# A nanobody against a Streptomyces antibiotic biosynthesis monooxygenase family protein

Target: MALTRLITAAFDVDGPERQRSFTDAVIAAQPKEGGHPGAISAHFLHSADGGRVLLYTEWTSIEAHQEAAEAGHHDKGHEIFAATPGVRPTGGGRYHLHRSLPLPRP

Starting nanobody, numbered sequentially like the target: EVQLVESGGGLVQAGESLRLSCAASGSISDYESMGWYRQPPGKQREGVAAIRDDGDLKYAESVKGRFAISKANAKNTVYLQMNSLRPEDTAVYYCKVVTIFFGYWGQGTQVTVSS

Every structure and effect reported here comes from computational prediction rather than measurement.

## The CDR loops

Q: In step 1, how would binding to the target shift if the binder took on F101Y/G103S?

A: It would probably not shift. These CDR3 changes add hydroxyl groups, but neither design settles into a reliable pose. The starting sequence remains the template, the best design so far.

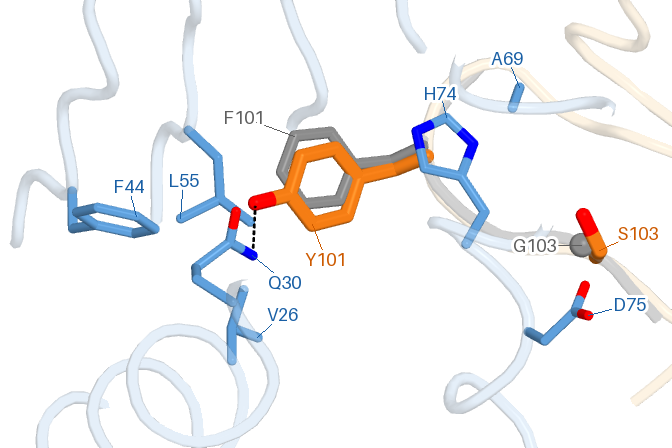
F101Y/G103S with target L55, A69, H74 and D75, showing old side chains in gray, new ones in orange and target residues in blue. Here and below, any dashes link polar atoms that lie close in one sampled model; the text counts only contacts that most of the models share.

Q: In step 2, what is the predicted consequence of E32K/R52N/G103F for target engagement?

A: Probably weaker engagement. The changes reverse a charge in CDR1, remove one in CDR2 and add bulk to CDR3. With placement still uncertain, contacts cannot explain the decline.

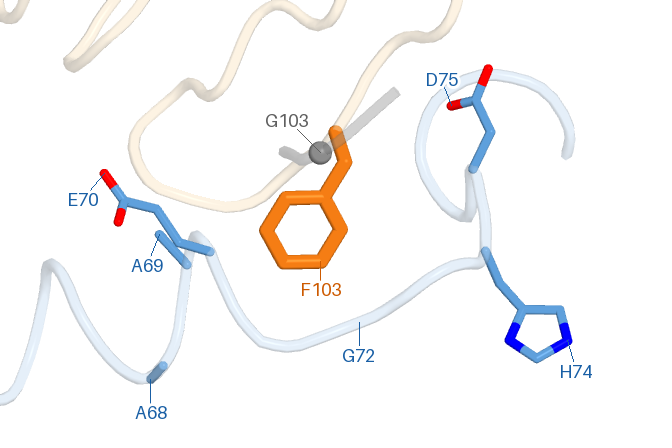
G103F with target A69, E70, H74 and D75.

Q: In step 3, is the S29L/I100L variant predicted to bind worse than the template?

A: No, better, and it becomes the template. A well-defined pose emerges. Binder L29 lies against target P89, T90 and G91, while binder L100 meets target I7, G92, G93 and R94 and makes a backbone hydrogen bond with target H65. Leucine plausibly suits these exposed, glycine-rich strand surfaces, though neither change is tested alone.

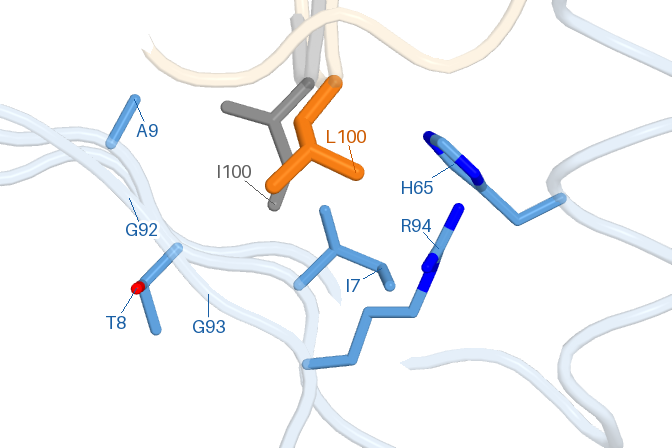
I100L with target I7, H65, G92, G93 and R94.

Q: In step 4, is L100R expected to make a tighter or a looser binder?

A: Neither; predicted affinity is about the same, and leucine stays. Arginine loses target G92 but still reaches I7, G93 and R94 and keeps the bond to H65. Its long carbon stem may stand in for leucine, despite a positive tip close to target R94.

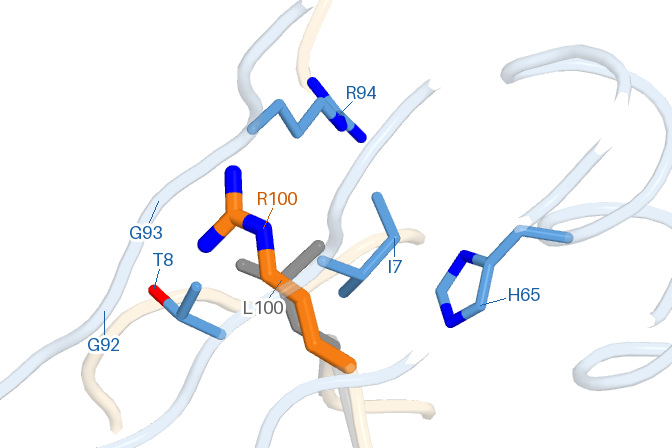
L100R with target I7, H65, G93 and R94.

Q: In step 5, is the E32I variant likely to bind the target worse?

A: No, far better in the prediction, and I32 joins the template. The CDR1 glutamate formed a salt bridge with target R94 and a hydrogen bond with H65. Isoleucine instead nestles against target Q66 and R94, with a backbone hydrogen bond to Q66, and binder S33 gains a hydrogen bond to target E70. A snug nonpolar fit may be worth more here than a charge that must shed water.

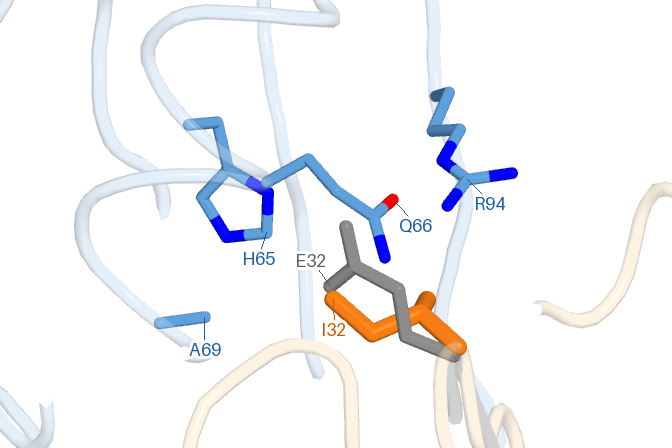
E32I with target H65, Q66 and R94.

## CDR3 and the supporting loops

Q: In step 6, how would binding shift with S33R/F101L?

A: It would likely weaken sharply. Binder F101 spans target strand residues I7, T8, A9, L55, Y56 and T57, of which leucine reaches only A9 and L55. Binder R33 gains a salt bridge to target E70, but binder R52 and Y37 lose their bonds to that residue. Both the emptier pocket and the disturbed polar network could contribute.

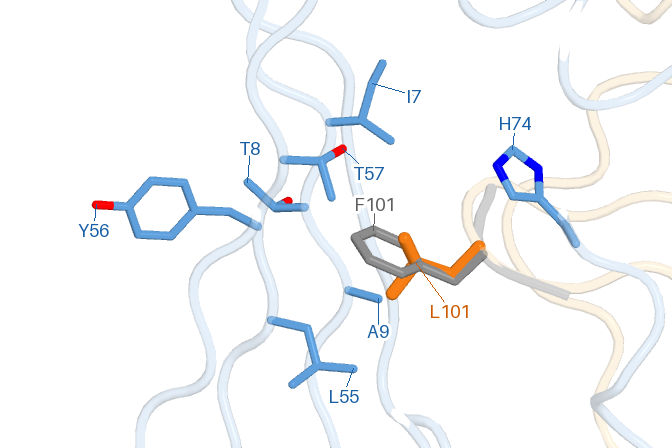
F101L with target I7, A9, L55, Y56 and T57.

Q: In step 7, what is L100V/G103N predicted to do to engagement?

A: Probably weaken it. The shorter valine no longer reaches target G92 and G93. Asparagine adds hydrogen bonds to target A69 and D75, but binder I32 loses its bond to target Q66 and its contact with R94. New bonds in CDR3 apparently fail to repay the losses elsewhere.

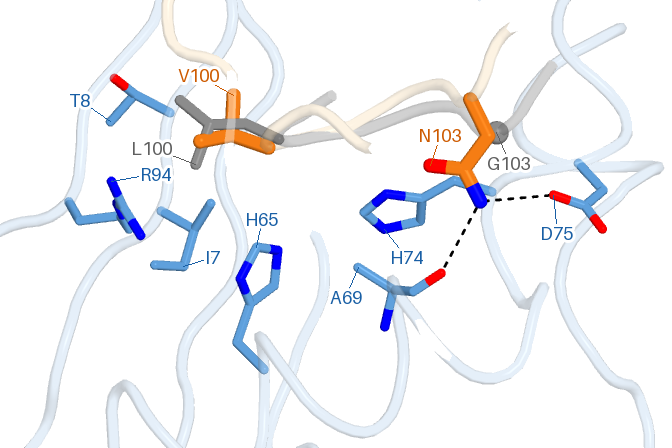
L100V/G103N with target I7, H65, A69, D75 and R94.

Q: In step 8, is L100P/Y104F a worse predicted binder than the template?

A: Yes, it is worse. Binder F104 touches target G77, H78 and F81 just as tyrosine did. Proline keeps target I7 and the H65 bond but gives up G92, G93 and R94, and binder I32 and S33 lose hydrogen bonds. Proline is therefore the likelier cause.

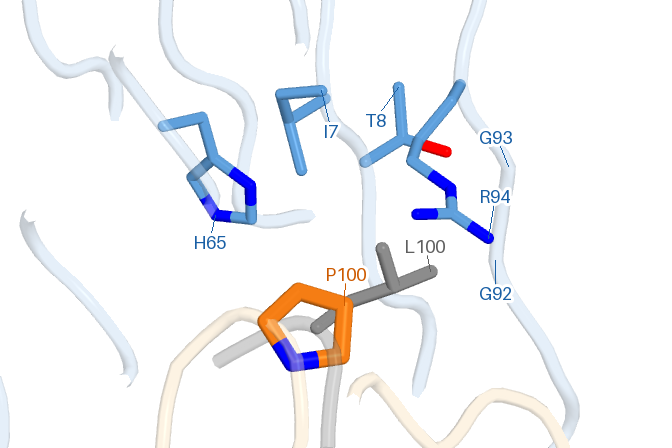
L100P with target I7, H65, G92, G93 and R94.

Q: In step 9, should D53N/F102K give a tighter or a looser binder?

A: Much looser, by prediction, with no dependable pose. In the template, binder D53 pairs with target R94, and binder F102 fills a hydrophobic pocket of target F11, F22, V26, G77, I80 and F81. Losing the salt bridge and offering that pocket a charge could each be costly.

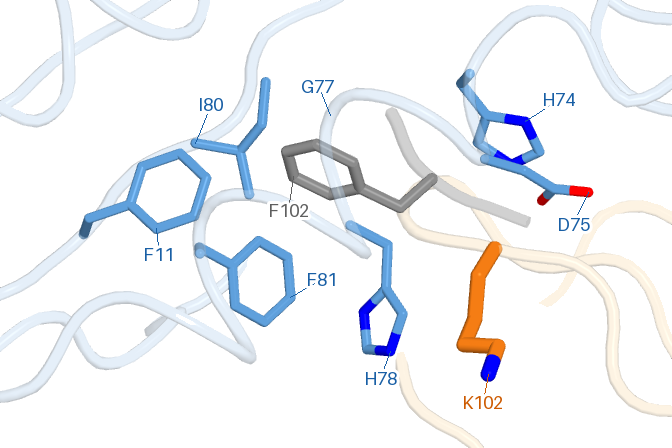
F102K with target F11, G77, I80 and F81.

Q: In step 10, is I32T/R52Y/F102D expected to bind worse?

A: Yes, worse, and in a different pose. Binder D102 sits outside the hydrophobic pocket, pairing with target K76. Binder Y52 rests on target R94, without arginine's salt bridges to E63 and E70, and binder T32 only grazes target H65. The new polar contacts seem a poor trade.

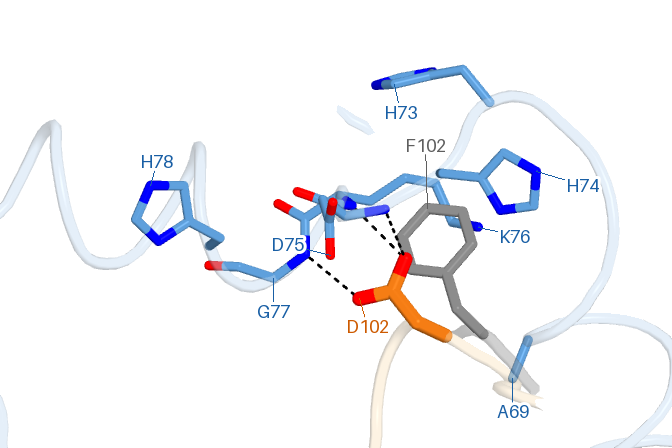
F102D with target D75, K76 and G77, the old binder overlaid on the new pose.

Q: In step 11, how would binding shift if the binder took on G103H?

A: It would likely weaken greatly. Glycine makes a backbone-to-backbone hydrogen bond with H74 in a target loop. Histidine loses it and bonds to the backbone of target A69 and G72, while binder I32 and S33 lose hydrogen bonds. This lone change suggests that a bulky ring here unsettles even CDR1.

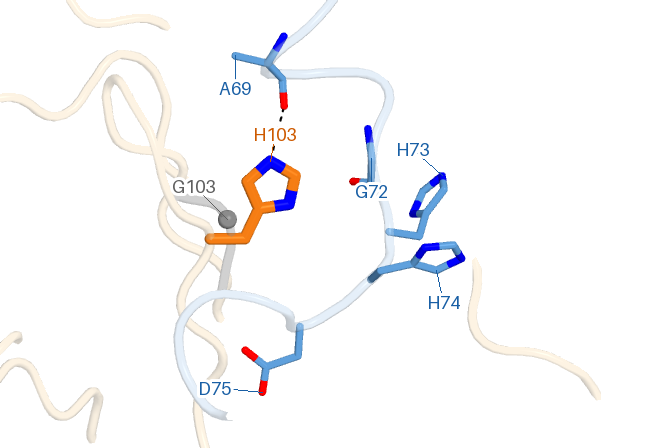
G103H with target A69, G72 and H74.

Q: In step 12, what does the prediction say about engagement with I32L/F101T/G103D?

A: Probably weaker engagement. Binder T101 touches target A9, F11 and P89, abandoning most of phenylalanine's strand surface. Binder D103 bonds to target H74 but lies near the likewise negative D75, and binder L32 keeps its backbone bond to target Q66 without nestling against it. Any of these could contribute.

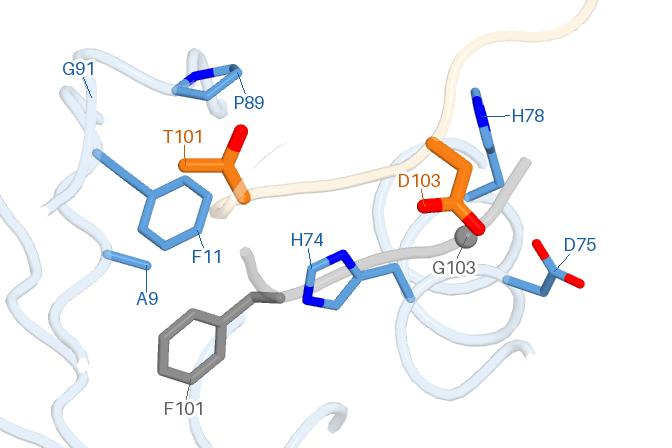
F101T/G103D with target A9, F11, H74, D75 and P89.

## The rim of the interface and its hydrophobic core

Q: In step 13, is I32F predicted to bind worse than the template?

A: Yes, far worse. The ring spreads over target H65, Q66, A69 and R94, but the backbone bond to Q66 disappears, and binder F102 loses touch with target F22. Phenylalanine seems too large, gaining local contact at the expense of the overall fit.

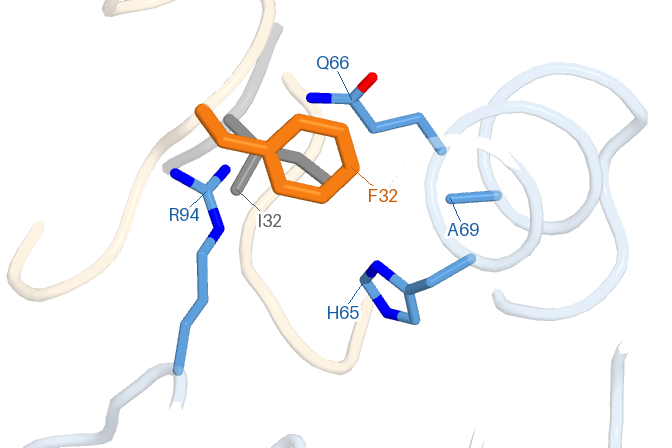
I32F with target H65, Q66, A69 and R94.

Q: In step 14, is D30N/I32R/F102Y modelled as tighter or looser?

A: Far looser, and its placement becomes uncertain. Binder D30 only brushed target G91 and G92, so the other changes are more suspect. Arginine could be repelled by target R94, and tyrosine's hydroxyl may be unwelcome in the hydrophobic pocket.

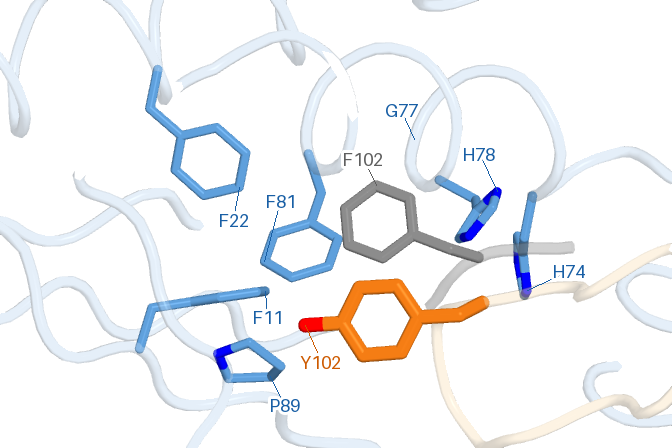
F102Y with target F11, F22, G77 and F81.

Q: In step 15, is Y31I/D56E/V98I likely to bind the target worse?

A: No, it is predicted to bind better, and all three changes enter the template. Binder positions 31 and 56 make no lasting target contact before or after, while I98 extends valine's contact with target A69 to E70. Binder S27 now meets target P89, and binder G103 adds a backbone bond to target G77, although binder S33 loses its bond to target E70. Better filling at 98 is plausible, but that change is not isolated.

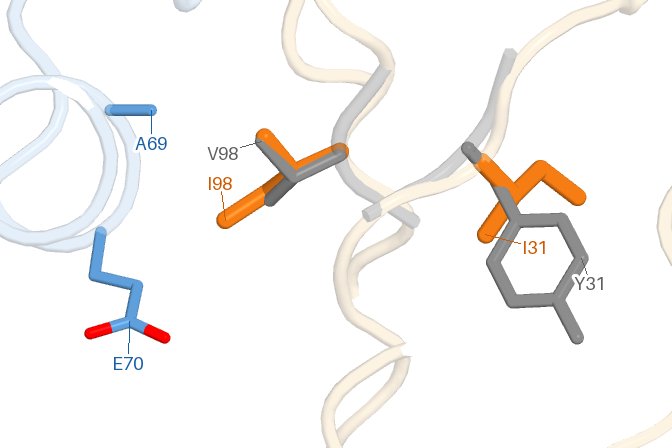
V98I/Y31I with target A69 and E70.

Q: In step 16, how would binding shift with I32V/R52N/F102D?

A: It would likely weaken a great deal. Binder D102 bonds to target G77 and H78, leaving the hydrophobic pocket vacant. Binder N52 lacks the salt bridges to target E63 and E70, and binder V32 loses the backbone bond to target Q66. A new pairing of binder K58 with target E70 apparently cannot compensate.

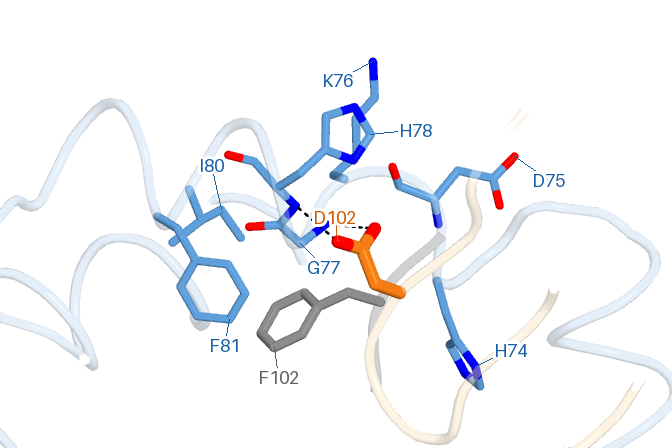
F102D with target G77, H78, I80 and F81.

Q: In step 17, what is the expected effect of S27E/L29T/G103A on engagement?

A: Probably little change, so the template stands. Binder E27 adds target R88 to its P89 contact, and binder T29 trades target P89 and T90 for G91. Binder A103 keeps the backbone bond to target H74 but not to G77. A methyl group seems tolerable here, at least in this combination.

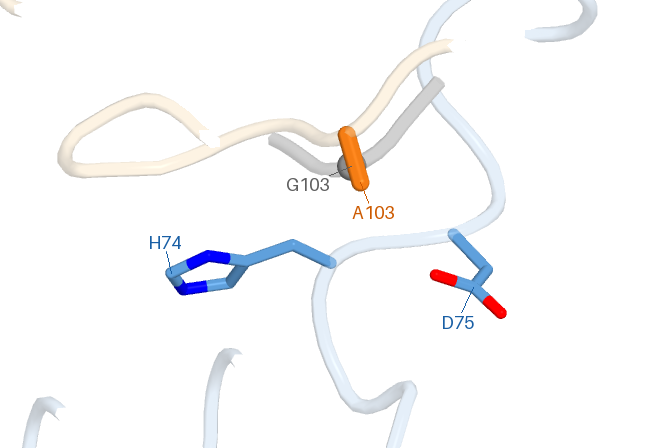
G103A with target H74 and D75.

## What this target wants

The best design comes from step 15 and carries S29L/Y31I/E32I/D56E/V98I/I100L. It has a confidently modelled interface and is predicted to bind far better than the start.

Final nanobody: EVQLVESGGGLVQAGESLRLSCAASGSILDIISMGWYRQPPGKQREGVAAIRDDGELKYAESVKGRFAISKANAKNTVYLQMNSLRPEDTAVYYCKVITLFFGYWGQGTQVTVSS

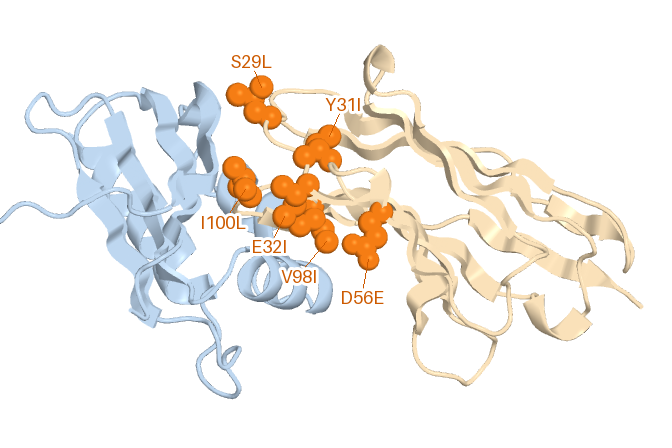
The final complex, with the target pale blue, the binder pale orange and side chains that differ from the start as orange spheres.

The predictions favor a hydrophobic CDR3: phenylalanine at binder 101 against the target's strands, and another at 102 in the pocket around target F11, F22 and F81. Binder 100 suits a side chain long enough to reach target G93, such as leucine or arginine. Binder 103 does best small, with its backbone bonded to target H74.

In CDR1, they favor isoleucine at 32, beside target Q66 and R94. Around this core, the best design has binder I98 against target A69 and E70, and salt bridges from binder R52 to target E63 and E70, D53 to target R94, and K96 to target D75. Binder 27 and 29 appear more tolerant.

The clearest things to avoid are phenylalanine at binder 32 and histidine at 103, each very costly alone. Combined changes also argue against polar groups at 102, smaller residues at 100 or 101, and removing the charges at 52 or 53.